The target is MT3158, an uncharacterized protein from Mycobacterium tuberculosis. The site is a mostly looped surface rich in charged side chains, and the binder is an antibody Fv with a heavy chain (HC) and a light chain (LC).

Target sequence: MVRETRVRVARVYEDIDPDDGQRVLVDRIWPHGIRKDDQRVGIWCKDVAPSKELREWYHHQPERFDEFASRYQEELHDSAALAELRKLTGRSVVTPVTATRHVARSHAAVLAQLLNGR

Starting design: VH: QVQLVQSGAEVKKPGASVKVSCKASGYDFEDSSIHWVRQAPGQGLEWMGYINPGSDRKKYAQNFQDRVTMTRDTSISTAYMELSRLRSDDTAVYYCARGHPGIKFNELAYWGQGTTVTVSS VL: DIVMSQSPSSLSASVGDRVTITCKSSQSVYFSQVKINLLAWYQQKPGKSPKLLIYWASNRASGVPDRFSGSGSGTDFTLTISSLQPEDFATYYCQQLYSRQTFGQGTKLEIK

Predicted starting complex, target first:
Amino acid sequence: MVRETRVRVARVYEDIDPDDGQRVLVDRIWPHGIRKDDQRVGIWCKDVAPSKELREWYHHQPERFDEFASRYQEELHDSAALAELRKLTGRSVVTPVTATRHVARSHAAVLAQLLNGR
Amino acid sequence: QVQLVQSGAEVKKPGASVKVSCKASGYDFEDSSIHWVRQAPGQGLEWMGYINPGSDRKKYAQNFQDRVTMTRDTSISTAYMELSRLRSDDTAVYYCARGHPGIKFNELAYWGQGTTVTVSS
Amino acid sequence: DIVMSQSPSSLSASVGDRVTITCKSSQSVYFSQVKINLLAWYQQKPGKSPKLLIYWASNRASGVPDRFSGSGSGTDFTLTISSLQPEDFATYYCQQLYSRQTFGQGTKLEIK
């Protein structure tokens, strides 16, 4: 029997899988090409996104991912937005979604690790 | 428009592996999942799983879980399905397929031409 | 996994006939968050890839003639061809898209 992961990650543009449970957009900026009523978004939790300064420093450079993840986790310390997201995971499967390509090296992947770890 | 073009037919011995490719064009490859469906001779359609090329998110059918691997190379818009430890009852046509962008629930509107895999001694 | 049972397994019919094919799922395929039944119907002719006919149980895909209609909800679904044409002799499959997509075993529609 395959153990279900409580927090999963997807791109916002992906087709909806009912196993996604509650999809949560975790980008600060609304995705290009997505209407405000598009069901692929679910809830928009923009305040959990990394700061502009951190995102621009990272610039999706793979060699910087470990430092990005560490600095992002520091930004999330005592975050009310993260606390709200953790509450959702207690009620259902939660899937953070992002417009970012290469999801595995994105802030959504860092969030999923945090939510699955505690 | 949307096209899914698959690699050519394969003949394999039992115990071998096969890797079928599916090259996509006419849409943003990272935006839709690619599904793999097979059909044994004279038999029905059997869903094997999907991969989303953008997120690398995957889901496999239960009875293929330990033998199937789905991958992709986004630089050439190509998805792959590899089936290991082949048996004679793996002889089938293998299809890749994707959903219609306006439907949003993985209804399989676009299909590749199929790849015949024959497993024989 | 959700089991999809089609009935009949095969049938013979004449041009002009009304044909009904049923599909039953072992669990509901209704996705309440969006109020949609996640069920599709496909047509497949020998040597060809399947063709999507119906999505969300009752919506015709683009280019599908209006003699094809789908109905049902929850666990019980029907594909109807109101006036059979020569090009409609094929095998028909239902598919659930709710959880680990599964197909029915197929219904072969033959000329009589």
């Amino acid at each position: 029997m395959v153990r279900e992961t409580r927090v999963r990650v997807a791109r916002v543009y992906e087709d909806i899988d009912p196993d996604d449970g509650q999809r949560v957009l975790v980008d600060r900026i609304w995705p290009h090409g997505i209407r405000k009523d598009d069901q692929r978004v679910g809830i928009w939790c923009k305040d959990v996104a990394p700061s502009k300064e951190l995102r621009e420093w990272y610039h999706h450079q793979p060699e910087r991912f470990d430092e990005f993840a560490s600095r992002y986790q520091e930004e999330l310390h005592d975050s009310a937005a993260l606390a709200e997201l953790r509450k959702l995971t207690g009620r259902s499967v939660v899937t953070p979604v992002t417009a970012t390509r290469h999801v595995a090296r994105s802030h959504a992947a860092v969030l999923a690790q945090l939510l699955n770890g505690r | 428009q949307v096209q899914l073009v698959q690699s050519g037919a394969e003949v394999k011995k039992p115990g071998a592996s096969v890797k079928v490719s599916c090259k996509a064009s006419g849409y943003d490859f990272e935006d839709s999942s690619i599904h793999w469906v097979r059909q044994a001779p004279g038999q029905g359609l059997e869903w094997m799983g999907y991969i989303n090329p953008g997120s690398d998110r995957k889901k496999y059918a239960q009875n293929f879980q330990d033998r199937v691997t789905m991958t992709r190379d986004t630089s050439i818009s190509t998805a792959y399905m590899e089936l290991s430890r082949l048996r004679s009852d793996d002889t089938a046509v293998y299809y890749c397929a994707r959903g219609h962008p306006g439907i949003k629930f993985n209804e399989l509107a676009y299909w590749g031409q199929g790849t015949t895999v024959t497993v024989s001694s | 996994d959700i089991v999809m049972s089609q009935s009949p397994s095969s049938l013979s019919a004449s041009v002009g006939d009304r044909v009904t094919i049923t599909c039953k799922s072992s669990q509901s395929v209704y996705f309440s968050q969006v109020k949609i039944n996640l069920l599709a119907w496909y047509q497949q002719k020998p040597g060809k890839s399947p063709k999507l006919l119906i999505y969300w149980a009752s919506n015709r895909a683009s280019g599908v003639p209006d003699r094809f209609s789908g109905s049902g909800s929850g666990t019980d679904f029907t594909l109807t061809i109101s006036s059979l044409q020569p090009e409609d002799f094929a095998t028909y499959y239902c598919q659930q898209l709710y959880s680990r997509q599964t197909f029915g075993q197929g219904t072969k529609l033959e000329i009589k």

All structures and binding outcomes here are computed, not measured. Each variant is built on and compared with the best design so far, called the reference. Numbering is sequential along each chain, and residues not marked HC or LC belong to the target.

## HC Y50H, G54D and N106K

Can a variant with HC Y50H, G54D and N106K out-bind the starting design? No, it is predicted to fall far short. In the reference, HC Tyr50 hydrogen-bonds to Asp17, HC Gly54 grazes Arg11 and Val103, and HC Asn106 rests against Asp15. The variant cannot be placed reliably on the target, and no single edit can be blamed.

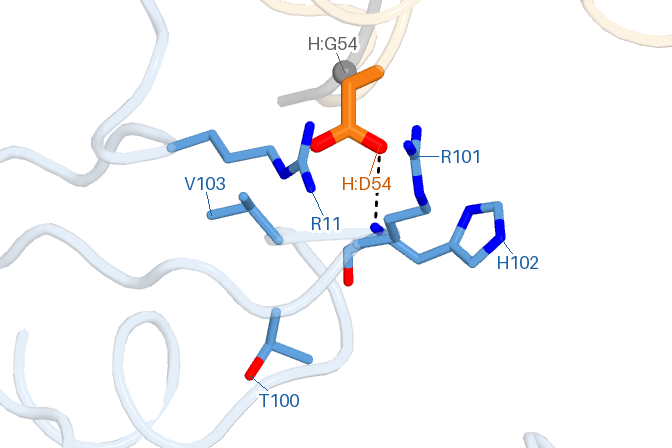
HC G54D near Arg11, Arg101 and Val103, with the old residue in gray, the new one in orange and target residues in blue. Dashes in these pictures mark polar contacts in a single prediction; some don't hold up in repeat predictions, and the text doesn't count them.

## HC D28Y

What does HC D28Y do to binding? It is predicted to impair it. HC Asp28 forms a salt bridge with Arg101. Tyrosine hydrogen-bonds to that arginine and lies against it, but these neutral contacts apparently cannot replace the charge pair.

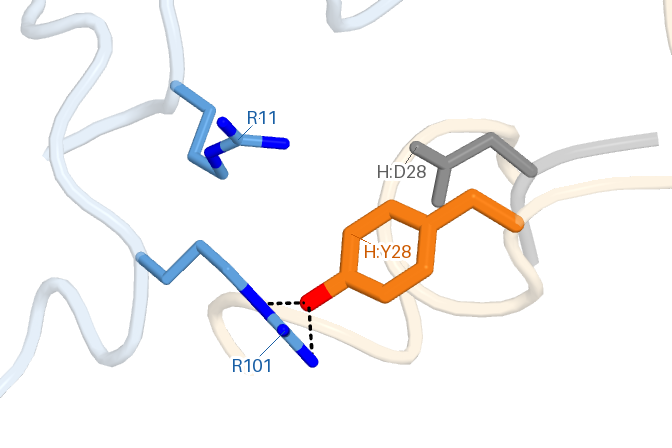
HC D28Y beside Arg11 and Arg101.

## HC E30D

Is HC E30D likely to strengthen binding? No, the predicted effect is about neutral. Both glutamate and the shorter aspartate form a salt bridge with Arg101, which suggests some freedom in length while the charge stays.

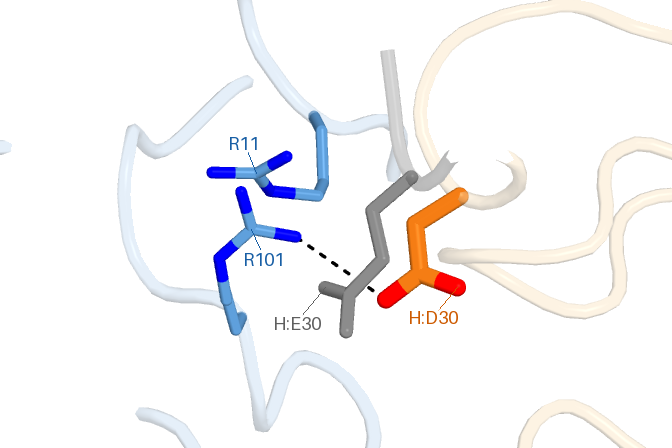
HC E30D beside Arg11 and Arg101.

## LC Y98L

Would dropping LC Y98L from the panel mean missing a better binder? Yes, it is predicted to bind better, and it becomes the reference. Old and new side chains both sit against Pro18. Leucine may fit the nonpolar proline ring more comfortably, though the contacts alone do not explain the gain.

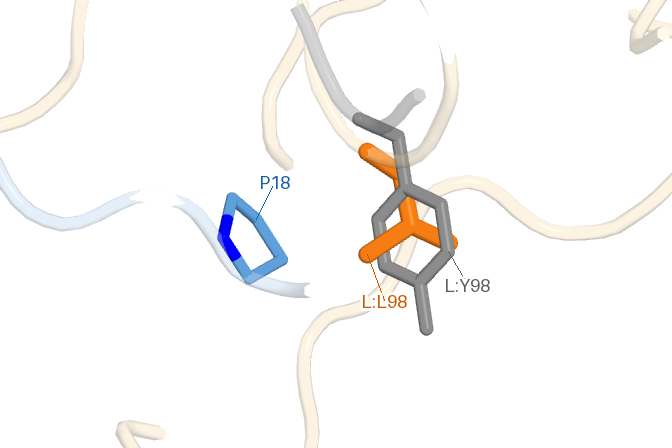
LC Y98L next to Pro18.

## HC K104Q

Which way does binding move with HC K104Q? In the prediction, it stays about level. HC Lys104 forms a salt bridge with Asp38 but also lies against the like-charged Arg40. Glutamine removes both charge interactions, keeps the Arg40 contact and a backbone hydrogen bond with Ile16, and adds a bond to the Gln39 backbone. The gains and losses plausibly cancel.

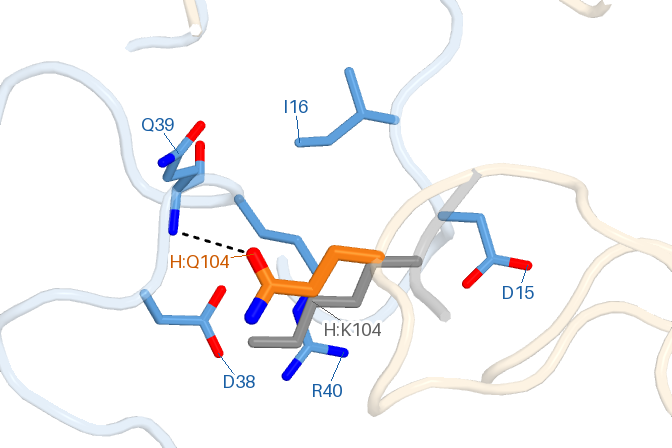
HC K104Q among Ile16, Asp38, Gln39 and Arg40.

## HC K104I

Can the HC K104I variant out-bind the reference? Yes, the prediction says it can, and the edit is carried forward. Isoleucine keeps the backbone bond with Ile16 and the contact with Arg40, and now also nestles against Ile16. Since glutamine removes the charge without a benefit, this added nonpolar packing is the likelier explanation. Elsewhere, HC Ser33 gains a hydrogen bond to Asp15.

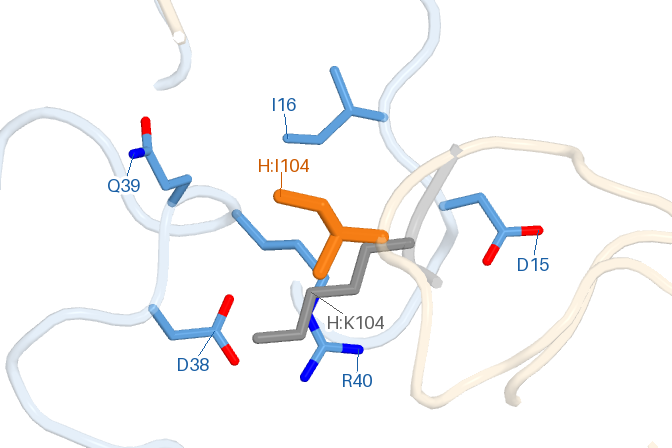
HC K104I among Ile16, Asp38, Gln39 and Arg40.

## HC S32N

How does HC S32N affect binding? It impairs predicted binding. HC Ser32 only brushes Asp15, whereas asparagine hydrogen-bonds to it. However, HC Ser33 loses its own bond to Asp15, HC Asp31 leaves Tyr13, and HC Glu30 loses a backbone bond to Arg11. The disturbance along this loop seems to outweigh the new bonds here and elsewhere.

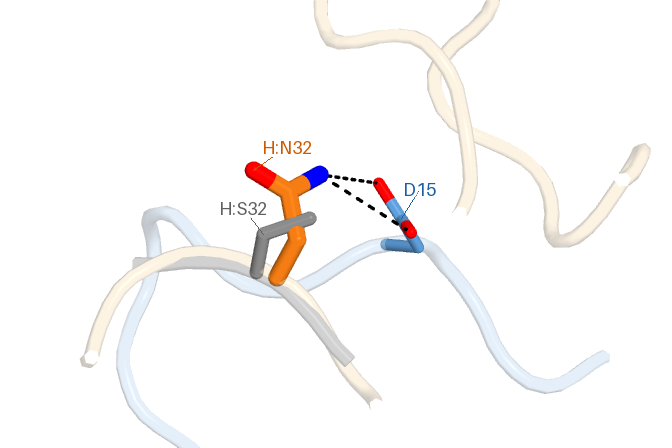
HC S32N next to Asp15.

## HC S33Y

Is HC S33Y likely to strengthen binding? No, it is expected to weaken it greatly. Serine's hydrogen bond to Asp15 gives way to glancing contacts with Glu14, Asp15, Asp17 and Asp20. HC Glu30 also loses its salt bridge with Arg101, and HC Asp31 its contact with Tyr13. The ring is probably too bulky for this spot.

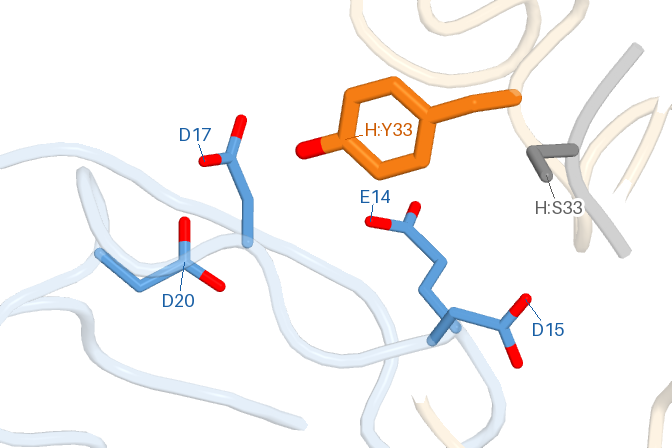
HC S33Y near Glu14, Asp15, Asp17 and Asp20.

## HC Y50H, R57H and G99H

Would skipping the variant with HC Y50H, R57H and G99H mean missing a better binder? No, predicted binding declines sharply. In the reference, HC Tyr50 bonds to Asp17, HC Arg57 pairs with Glu14 and Asp20, and HC Gly99 just reaches Asp15. The variant yields no trustworthy arrangement with the target, so its contacts cannot explain the loss.

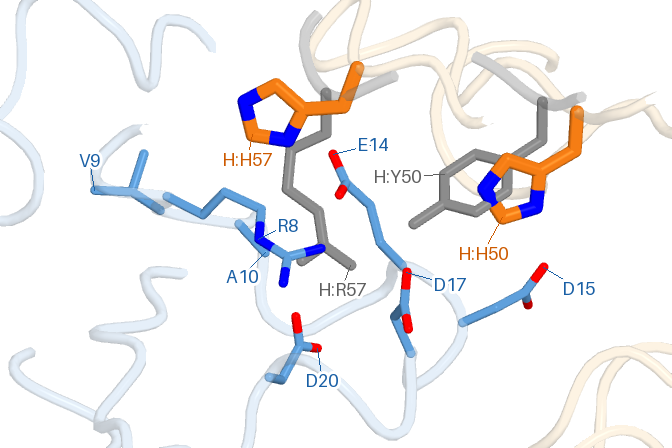
HC R57H and Y50H near Arg8, Glu14, Asp17 and Asp20.

## HC R57N and K58I

In which direction do HC R57N and K58I move binding? Upward, by prediction, and both edits join the reference. HC Arg57 forms salt bridges with Glu14 and Asp20 but sits close to the positive Arg8 and Arg23. Neutral asparagine still rests on Arg8 and hydrogen-bonds to Glu14 and the Val9 backbone, which may suit this mixed-charge patch better.

Next door, HC Lys58 has a backbone bond to Arg8, while HC Ile58 contacts Val2 and Glu4 and bonds through its backbone to Thr5. This variant cannot divide the credit between the edits.

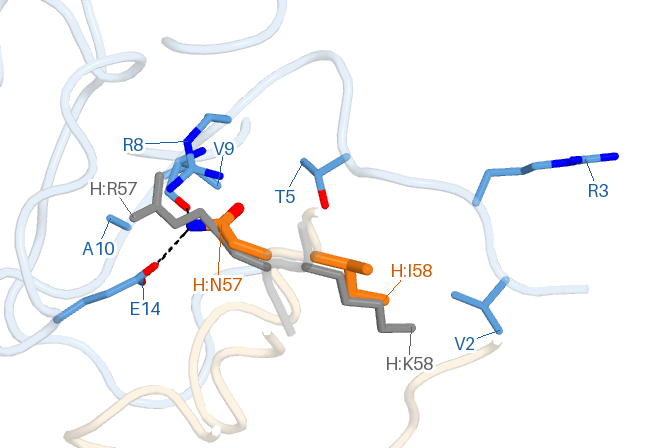
HC R57N and K58I with Val2, Thr5, Arg8, Val9 and Glu14.

## HC E30W and D31L, LC L98Y

Can a variant with HC E30W, HC D31L and LC L98Y beat the reference? No, its modelled binding falls far short. HC Trp30 still touches Arg101, HC Leu31 touches Tyr13, and LC Tyr98 touches Pro18, but the salt bridges from HC Glu30 to Arg101 and HC Asp31 to Arg11 are gone. Losing them probably hurts, although the variant also undoes the favorable LC leucine.

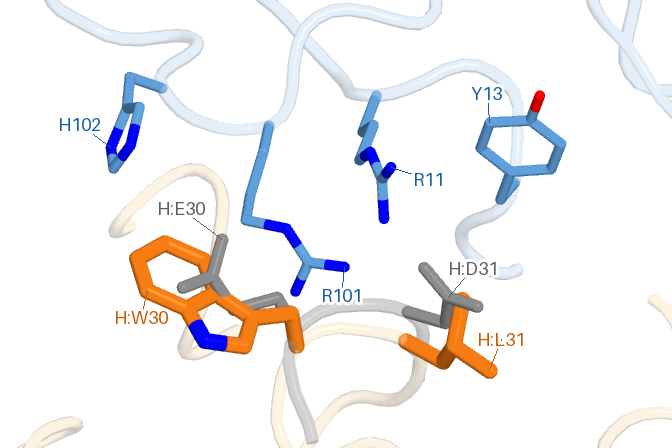
HC D31L and E30W near Arg11, Tyr13 and Arg101.

## HC N57R

What does HC N57R do to binding? It is predicted to impair it severely. Arginine regains the salt bridges with Glu14 and Asp20, but gives up the Val9 backbone bond and again approaches Arg23. HC Ile58 also loses contact with Val2 and Glu4. This single reversal shows that HC Asn57 matters, at least beside HC Ile58, perhaps because it is compact and uncharged.

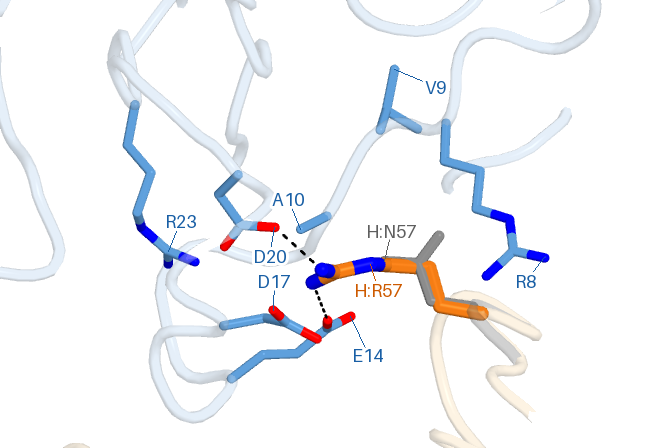
HC N57R among Arg8, Val9, Glu14, Asp20 and Arg23.

## HC D28Y in a new background

Is HC D28Y likely to strengthen binding in the current reference? No, it is again predicted to weaken it. The salt bridge with Arg101 becomes a hydrogen bond, and HC Asp31 slips off Tyr13. The same result in two backgrounds supports a preference for negative charge here.

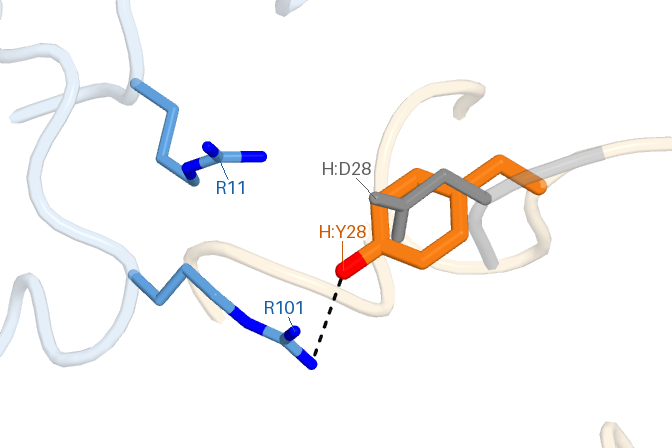
HC D28Y with Arg11 and Arg101.

## HC I104D and F105Q, LC Q33S

Would leaving out the variant with HC I104D, HC F105Q and LC Q33S mean missing a better binder? No, computed binding drops steeply. In the reference, HC Ile104 and HC Phe105 both press against Ile16, while LC Gln33 skims Gly21. Polar replacements may spoil the hydrophobic contact with Ile16, but the variant's placement is too uncertain to confirm this.

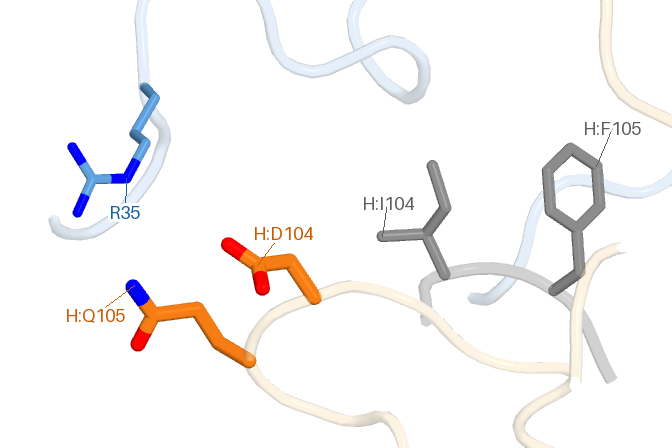
HC I104D and F105Q with Arg35, showing the old binder overlaid on the new pose.

## HC I103T and N106H, LC V34H

Which way does binding move with HC I103T, HC N106H and LC V34H? Slightly upward in the prediction, so all three are kept. HC His106 lies against Asp15 and Asp17, where asparagine only grazes Asp15 and Ile16. LC His34 retains valine's contact with Gln39 and adds a hydrogen bond to it. HC position 103 makes no consistent target contact either way. The histidines may account for the small gain, but no edit is tested alone.

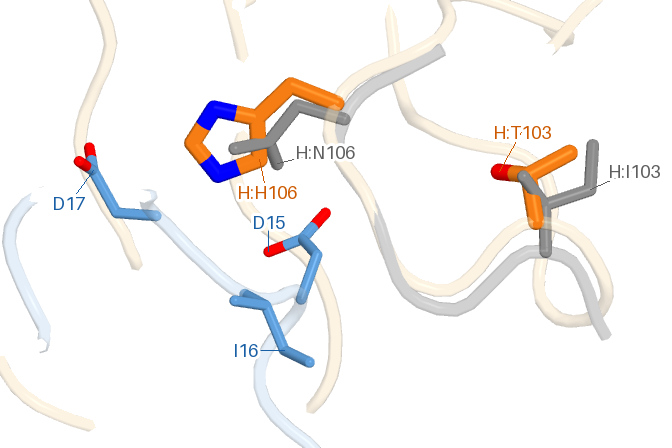
HC N106H and I103T with Asp15, Ile16 and Asp17.

## What the predictions favor

The best design overall carries HC R57N, K58I, I103T, K104I and N106H, plus LC V34H and Y98L. It is predicted to bind far better than the start, with a confidently modelled interface.

Final design: VH: QVQLVQSGAEVKKPGASVKVSCKASGYDFEDSSIHWVRQAPGQGLEWMGYINPGSDNIKYAQNFQDRVTMTRDTSISTAYMELSRLRSDDTAVYYCARGHPGTIFHELAYWGQGTTVTVSS VL: DIVMSQSPSSLSASVGDRVTITCKSSQSVYFSQHKINLLAWYQQKPGKSPKLLIYWASNRASGVPDRFSGSGSGTDFTLTISSLQPEDFATYYCQQLLSRQTFGQGTKLEIK

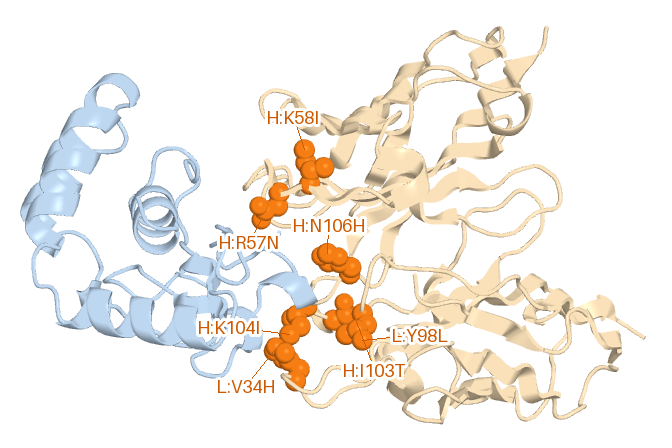
The final complex, with the target in pale blue, the binder in pale orange and side chains that differ from the start as orange spheres.

Facing Arg101 and Arg11, the predictions favor acids at HC positions 28, 30 and 31. The evidence is clearest for HC Asp28, and either acid serves at HC position 30. Along the acidic stretch from Glu14 to Asp19, they favor a small serine at HC position 33 and a neutral asparagine at HC position 57. HC Tyr50 and HC Ser55 supply further hydrogen bonds, and HC Lys59 pairs with Asp17 and Asp19.

Around Ile16 and Pro18, the preference is for nonpolar side chains: HC Ile104 and HC Phe105 on the former, LC Leu98 and LC Phe31 on the latter. HC His106 and LC His34 are reasonable choices with weaker support.

The predictions argue against trading the acids for bulky neutral residues, enlarging HC Ser32 or HC Ser33, and putting arginine at HC position 57. Combinations that replace HC Tyr50, or make both partners of Ile16 polar, also fare poorly. On this target, a salt bridge appears most useful when it does not also bring like charges together.